A tryptophan on a helix of XisI, a protein from Armatimonadota, is the landmark of the site explored here. Leucines and a proline lie nearby, along with several acidic side chains. The binder is a nanobody of 125 residues. All structures and binding changes described here are a model's predictions, not laboratory observations.

Target sequence: MKTVDELREAIRVVFAEWEKLPRLPSHWNVVGVSDTAHDRYTLNHINYKNDRYDSSLLAHLEIRDGKIWILTDNTEEGVATDLVREGVPKSLIVLGFYIPATREAGEFAVA

Starting nanobody: EVQLVESGGGLVQPGGSLRLSCAASGVTGRIIVMGWFRQAPGKGREFVATHLPYFLGGRTNYADSVKGRFTISRDNAGNSVYLQMNSLRAEDTAVYYCLFVTRDRGGSGKFYTYWGQGTQVTVSS

This is the structural model for those sequences.
């Protein structure tokens, strides 16, 4: 069983790994933004092209009632996979981008 | 062990063309970023071109100094990256290095950056 602080640390470690992607001359990078006061976490990629910035959401996570809710996941393999690698039990992860019926058919928590 | 081998460098006259290749061996993860950098004598390493995966924008990017003259591409198997260099100029003379970023999806999930050893391109009359 994981405490809320252990869930926060798992998210921090996952985001830190994504942030290791090298900065390239299109000024893209991957940036994690963490609001631990409200337990809201986003992973973003930033591009710079033609004298303007563009940012896109890779993942949006929240901690609710002792579980990590994934509300958006535009990563290829899935952020849930990253969290499981860091030791977060599947029972503490909710794929919030699915409706509950779909979540009931899967391996993660329904709510 | 991951190894990157560049080839295709050489001596060419101004206005000429060369095609560089970079092949990766020993890759156990997924190659997600491919790129080319160069270093001229007495200068730092500078960016030339990159190829990014779909979830990072899915596009090719070029240094302003090479736009319209150089083209980055990859093979369908994904283990090789190419740089087609047209309309070559003296200022393109440099050692060209390829870069791969991989992700160990079958194990740790970590990202790794690898550099090749370089291939010399010389543009001279």

Numbering runs sequentially along each chain, without an antibody scheme. At the start, the binder's CDR2 touches the target's Trp18, Trp28 and Glu76, while CDR3 reaches Trp18, Glu17, Leu21, Pro22, Glu77, Asp82 and Arg85. Each step alters the incumbent, the best design so far. Substituted residues always belong to the binder, and the partners they touch to the target.

## Step 1: Position 106

Problem: Gly106 in CDR3 has no lasting contact with the target. What follows from Gly106 to Ser?

Solution: Predicted binding is reduced, and the incumbent stays. Serine finds no partner either, so the contacts do not explain the loss. The loop may need glycine's flexibility.

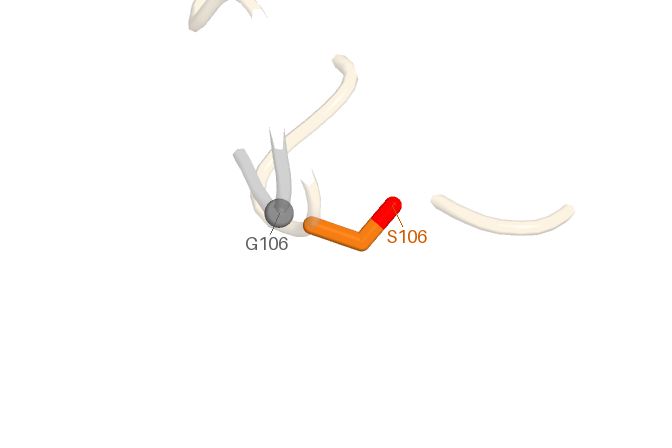
Gly106 to Ser has no target residue near enough to draw; close-ups show old side chains in gray, new ones in orange and target residues in blue. Throughout, dashed lines are the polar contacts of just the one model drawn; only those that persist from model to model count as bonds in the text.

## Step 2: Position 105

Problem: Arg105 in CDR3 rests against the target's Glu77 and has a backbone hydrogen bond with Arg85. Is Arg105 to Lys an even exchange?

Solution: Computed binding goes down, so arginine stays. Lysine holds neither contact. Since the charge is preserved, arginine's reach or flat guanidinium group probably matters.

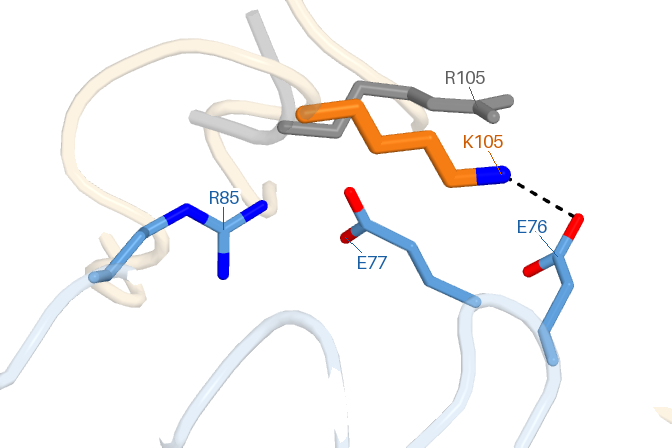
Arg105 to Lys, with the target's Glu76, Glu77 and Arg85.

## Step 3: Positions 56 and 57

Problem: In CDR2, Leu56 lies against the target's Trp28 and Gly57 grazes His45. How do Leu56 to Arg and Gly57 to Ile fare together?

Solution: The pair comes out behind in the prediction and is dropped. The binder shifts, and Arg56 hydrogen-bonds to the target backbone at Asp73, Asn74 and Thr75, while Ile57 finds no partner. A branched residue replacing glycine may strain the loop, though neither substitution is tested alone.

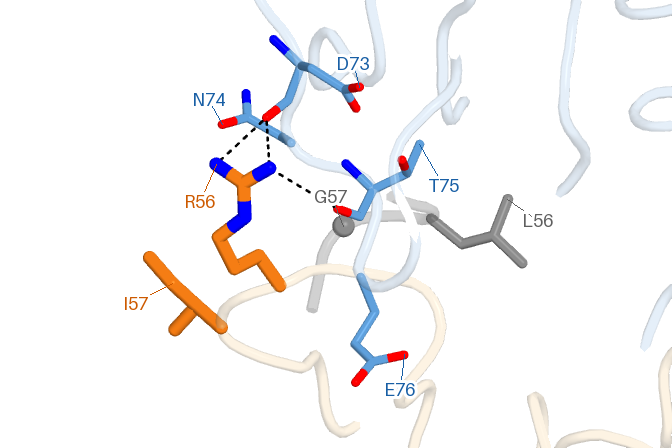
Leu56 to Arg and Gly57 to Ile near target residues Asp73 to Glu76, with the old binder laid onto the new pose.

## Step 4: Positions 54 and 56

Problem: Tyr54 in CDR2 makes no consistent contact, and Leu56 touches the target's Trp28. What about Tyr54 to Phe with Leu56 to Lys?

Solution: Predicted binding is improved, and both enter the incumbent. The binder settles differently, with Phe54 among the target's Trp18, Leu21 and Leu58, its backbone bonded to that of Glu76. Lys56 lies along Asn74 and hydrogen-bonds to the backbone of Asp73 and Asn74. A buried ring and a polar anchor plausibly work together, but their shares cannot be separated here.

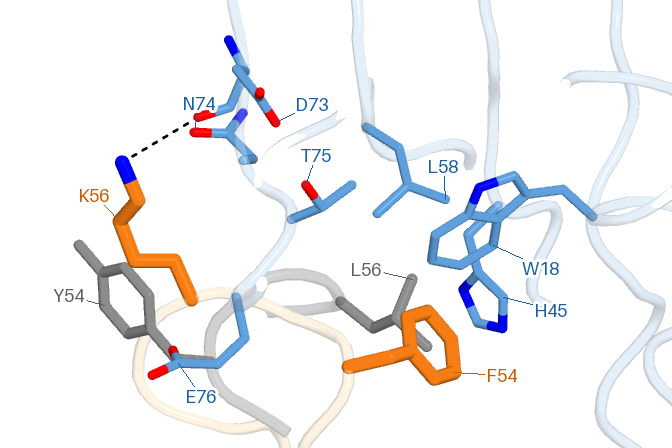
Tyr54 to Phe and Leu56 to Lys among the target's Trp18, His45, Leu58 and Asp73 to Glu76, with the old binder laid onto the new pose.

## Step 5: Positions 54 and 59

Problem: Phe54 sits in the pocket by the target's Trp18, and Arg59 in CDR2 hydrogen-bonds to Ser56. What do Phe54 to Tyr and Arg59 to Tyr bring?

Solution: They are predicted to weaken binding and are set aside. Tyr54 occupies the pocket and bonds to His45, while Tyr59 trades Ser56 for His45 and Asn47. The binder's Gly57 loses its backbone bond with Glu76. That loss, or the cost of burying a hydroxyl, may outweigh the new bonds.

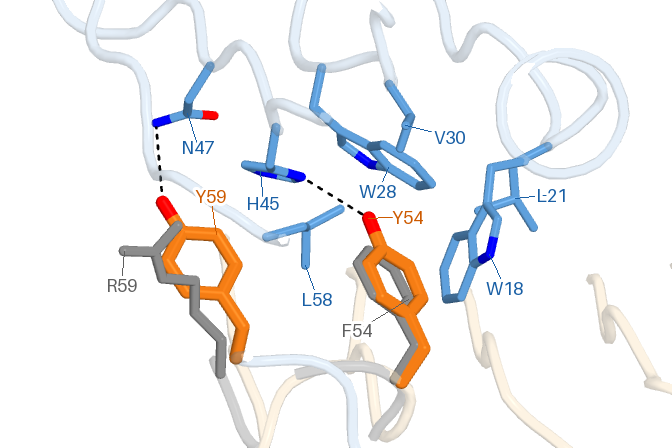
Phe54 to Tyr and Arg59 to Tyr, with target residues including Trp18, Trp28, His45 and Asn47.

## Step 6: Positions 57 and 111

Problem: Gly57 has a backbone bond with the target's Glu76. Phe111 in CDR3 covers Glu17, Trp18 and Leu21, with a backbone bond to Glu17. What happens with Gly57 to Tyr and Phe111 to Lys?

Solution: Computed binding goes down sharply, and neither is kept. The model cannot place the binder reliably, so new contacts cannot be read. Crowding at 57 or a charge against the nonpolar patch could each be responsible.

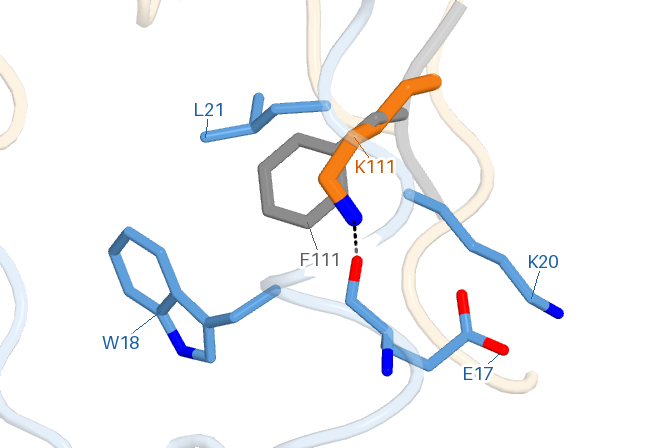
Phe111 to Lys, with the target's Glu17, Trp18, Lys20 and Leu21.

## Step 7: Position 111

Problem: Phe111 covers the target's Glu17, Trp18 and Leu21, with Lys20 nearby. How does Phe111 to Glu do alone?

Solution: It comes out far behind in the prediction, and phenylalanine stays. Again no trustworthy arrangement emerges. A carboxylate probably suits neither the nonpolar surface nor the like charge of Glu17.

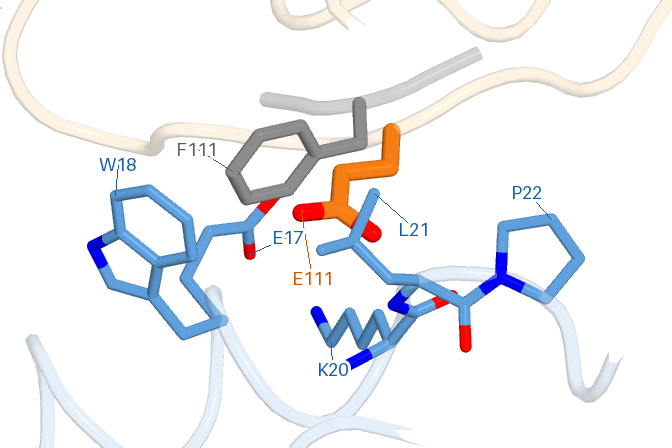
Phe111 to Glu beside the target's Glu17, Trp18, Lys20, Leu21 and Pro22, with the variant laid onto the earlier pose.

## Step 8: Positions 30 and 52

Problem: Arg30 in CDR1 forms a salt bridge with the target's Glu77, and Leu52 in CDR2 brushes His45. What comes of Arg30 to Lys with Leu52 to Met?

Solution: Predicted binding is essentially unchanged, and the incumbent stands. Lys30 only skims Glu76 and Glu77, while Met52 settles against Trp28 and His45. A loss and a gain may cancel, or both may be minor.

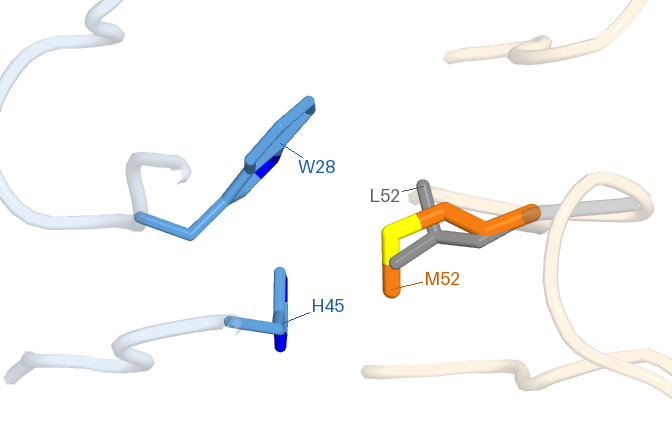
Leu52 to Met, with the target's Trp28 and His45.

## Step 9: Position 107

Problem: Gly107 in CDR3 lightly touches the target's Arg85. Does Gly107 to Ser matter?

Solution: The prediction is about level, so glycine remains. Serine touches Arg85 just as lightly, and the binder's Gly106 gains a backbone bond with it. This position seems to have room for a small side chain.

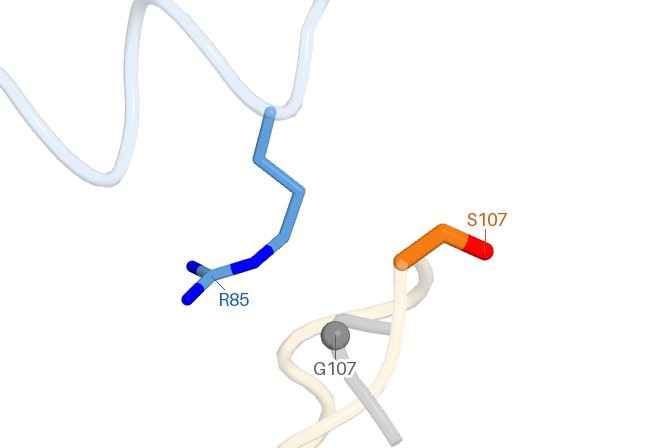
Gly107 to Ser, beside the target's Arg85.

## Step 10: Position 103

Problem: Arg103 in CDR3 forms salt bridges with the target's Glu77 and Asp82, close to the positive Arg85. What is the effect of Arg103 to Phe?

Solution: Predicted binding is greatly reduced, and arginine is retained. The model finds no dependable placement. A neutral ring cannot pair with the acids, and those bridges likely outweigh any repulsion from Arg85.

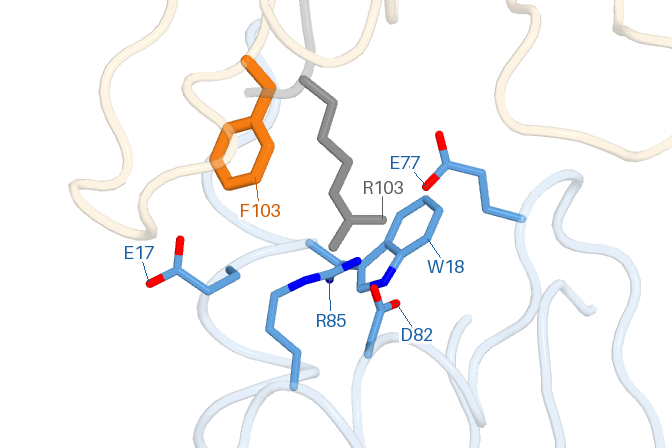
Arg103 to Phe, with the target's Glu17, Trp18, Glu77, Asp82 and Arg85.

## Step 11: Position 56

Problem: Lys56 lies along the target's Asn74 and bonds to the backbone there and at Asp73. Where does Lys56 to Ser lead?

Solution: It is predicted to weaken binding, so lysine stays. Serine keeps only the backbone pairing with Asn74, and the binder's Gly57 loses its bond with Glu76. Serine is probably too short to reach Asp73.

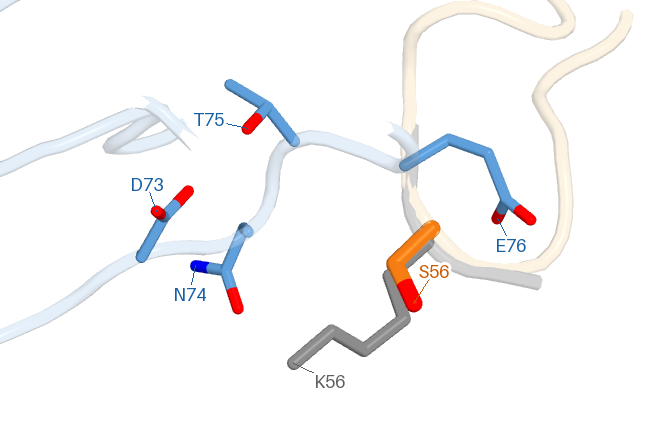
Lys56 to Ser, with the target's Asp73, Asn74, Thr75 and Glu76.

## Step 12: Positions 53 and 108

Problem: Pro53 in CDR2 grazes the target's Glu76, and Ser108 in CDR3 grazes Arg85. How do Pro53 to Leu and Ser108 to Lys fare?

Solution: Computed binding goes up, and both join the incumbent. Leu53 still only grazes Glu76, Lys108 brushes Glu17 and Arg85, and the binder's Leu52 now rests on His45. These modest changes leave the gain largely unexplained. A freer CDR2 backbone or positive charge near Glu17 might contribute.

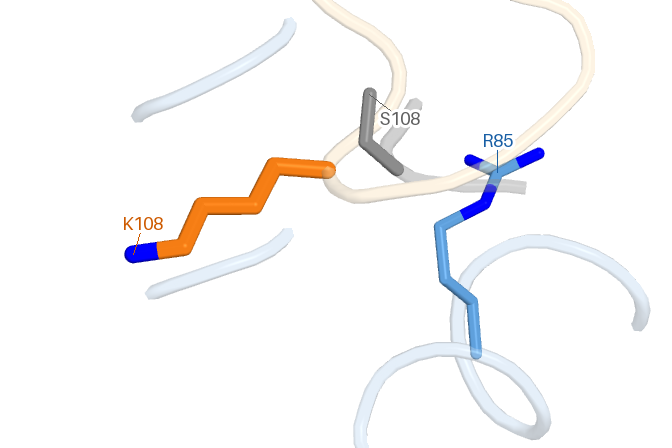
Ser108 to Lys, beside the target's Arg85.

## Step 13: Position 54

Problem: Phe54 contacts the target's Trp18, Leu21, Trp28 and Leu58. How does Phe54 to Ile compare?

Solution: Predicted binding is reduced, and phenylalanine stays. Isoleucine keeps Trp18, Leu58 and the backbone bond with Glu76 but misses Leu21 and Trp28. It appears too small to span the pocket.

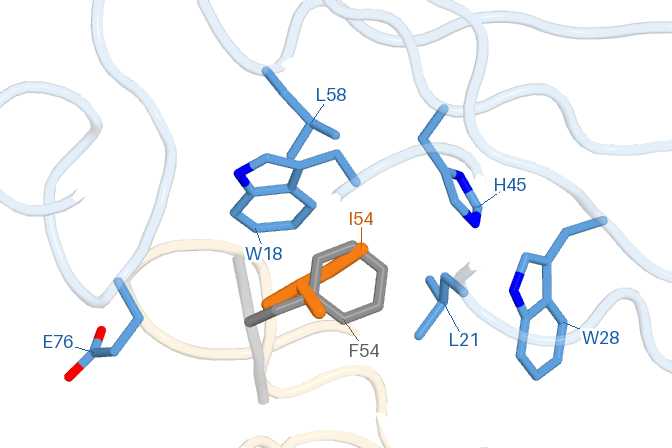
Phe54 to Ile, with the target's Trp18, Leu21, Trp28, His45, Leu58 and Glu76.

## Step 14: Positions 54 and 111

Problem: Phe54 and Phe111 both touch the target's Trp18 and Leu21. What results from Phe54 to Leu with Phe111 to Ile?

Solution: The pair comes out far behind in the prediction and is discarded. Leu54 misses Leu21 and Trp28. Ile111 still meets Trp18 and Leu21, but holds Glu17 only through a backbone bond. Elsewhere, the binder's Phe37 and Leu99 lose the target's Pro25 and Leu24. Shrinking both side chains probably loosens the nonpolar core.

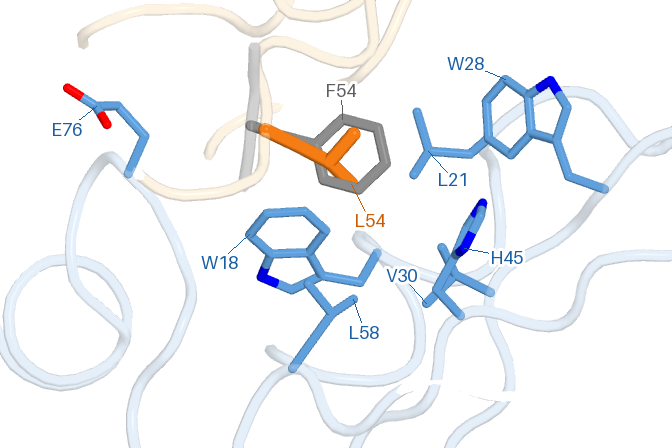
Phe54 to Leu, with target residues including Trp18, Leu21, Trp28 and Leu58.

## Step 15: Position 113

Problem: Thr113 in CDR3 just reaches the target's Pro22. What does Thr113 to Leu do?

Solution: It is predicted to strengthen binding and becomes part of the incumbent. Leucine nestles against Pro22 and Leu24. A longer side chain without a hydroxyl likely covers this nonpolar loop better.

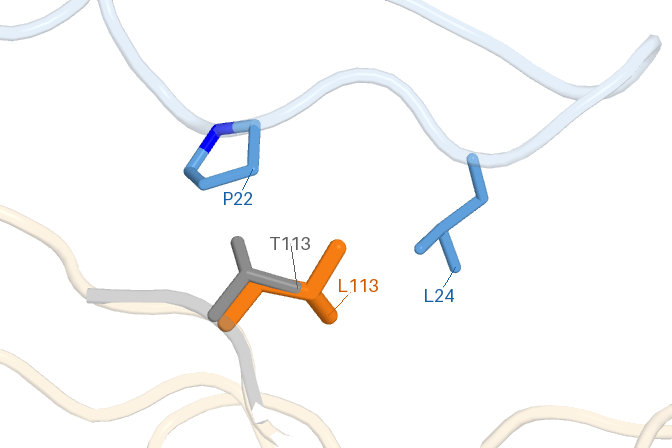
Thr113 to Leu, with the target's Pro22 and Leu24.

## Step 16: Positions 54 and 113

Problem: Phe54 touches the target's Trp18, Leu21, Trp28, His45 and Leu58, while Leu113 covers Pro22 and Leu24. What about Phe54 to Leu with Leu113 to Phe?

Solution: Computed binding goes down steeply, leaving the incumbent in place. Within the pocket, Leu54 touches only Trp18. Phe113 adds Leu21, but the binder's Val101 and Phe111 lose Pro22. An underfilled pocket fits the earlier results, and the bulkier residue at 113 may also displace its neighbors.

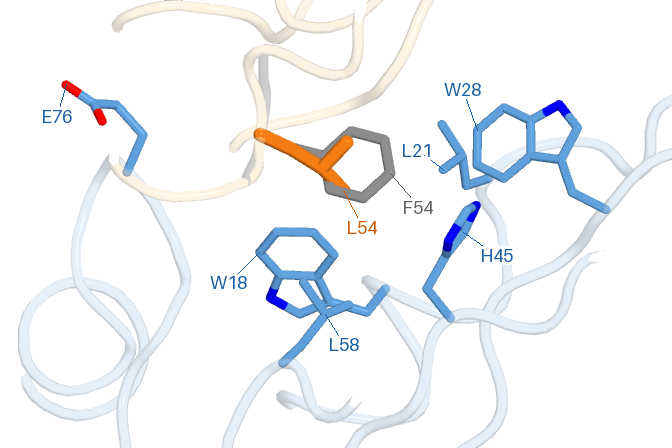
Phe54 to Leu, with the target's Trp18, Leu21, Trp28, His45, Leu58 and Glu76.

## Step 17: Positions 56 and 108

Problem: Lys56 bonds to the target backbone at Asp73 and Asn74, and Lys108 lies against Glu17. What follows from Lys56 to Asn with Lys108 to Asp?

Solution: Predicted binding is reduced, so both lysines remain. Asn56 keeps Asn74 but not Asp73, and Asp108 leaves Glu17 and merely brushes Arg85. Either the shorter reach or the loss of positive charge near acidic residues could account for this.

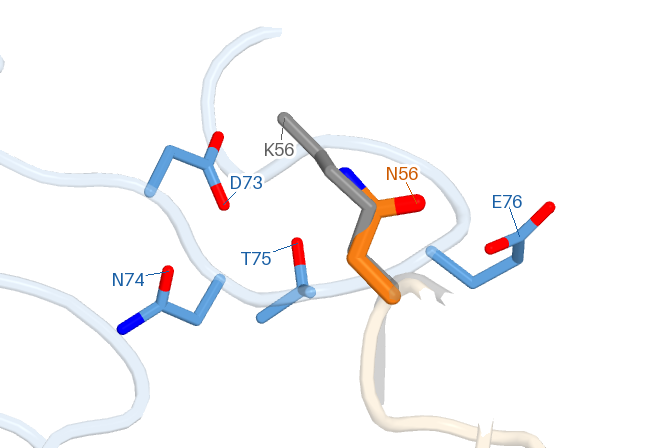
Lys56 to Asn, with the target's Asp73, Asn74, Thr75 and Glu76.

## Step 18: Positions 56 and 109

Problem: Lys56 holds the target's Asp73 and Asn74, and Gly109 in CDR3 skims Arg85. How do Lys56 to Asn and Gly109 to Trp fare?

Solution: They are predicted to weaken binding greatly, and neither is adopted. Asn56 retains only the backbone pairing with Asn74. Trp109 presses against Glu17, Trp18 and Asp82 and bonds to Glu86, but the binder's Arg103 and Phe111 both lose Trp18. The new ring may disrupt better contacts than it makes, compounding the loss at 56.

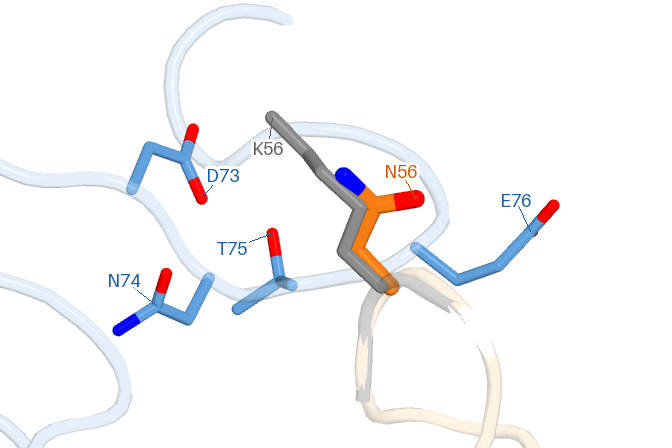
Lys56 to Asn, beside the target loop from Asp73 to Glu76.

## What the target asks for

The best design overall carries Pro53 to Leu, Tyr54 to Phe, Leu56 to Lys, Ser108 to Lys and Thr113 to Leu. Its predicted binding is greatly improved over the start, and the model is confident of its interface.

Final nanobody: EVQLVESGGGLVQPGGSLRLSCAASGVTGRIIVMGWFRQAPGKGREFVATHLLFFKGGRTNYADSVKGRFTISRDNAGNSVYLQMNSLRAEDTAVYYCLFVTRDRGGKGKFYLYWGQGTQVTVSS

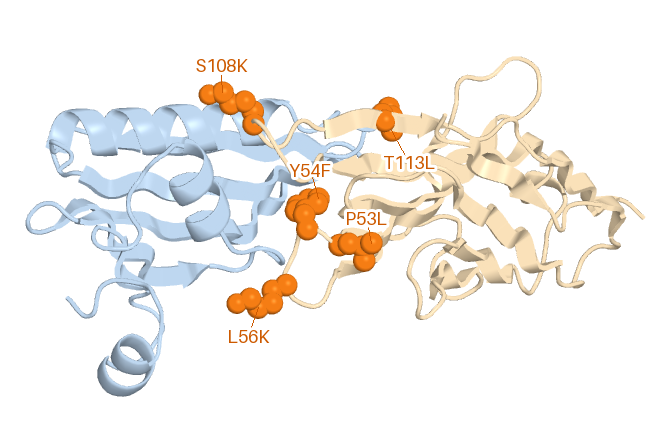
The final complex, with the target in pale blue, the binder in pale orange and side chains that differ from the start as orange spheres.

The predictions favor a nonpolar core around the target's Trp18 and Leu21. Binder position 54 does best with phenylalanine, which also reaches Trp28, His45 and Leu58. Phenylalanine at 111 covers the adjoining surface, and leucine at 113 extends the cover over Pro22 and Leu24.

Around that core, the predictions favor long, positive side chains. The binder's Arg103 bridges the target's Glu77 and Asp82, and Lys56 reaches the backbone of Asp73. Arginine is preferred to lysine at 105. The binder's Arg30 and Lys108 also face acids, though their separate worth is untested.

The predictions argue against smaller aliphatic residues at 54, a charge at 111, a short side chain at 56, phenylalanine at 103 and serine at 106. Bulk in place of Gly57 or Gly109 is also suspect, although it is tried only alongside other substitutions.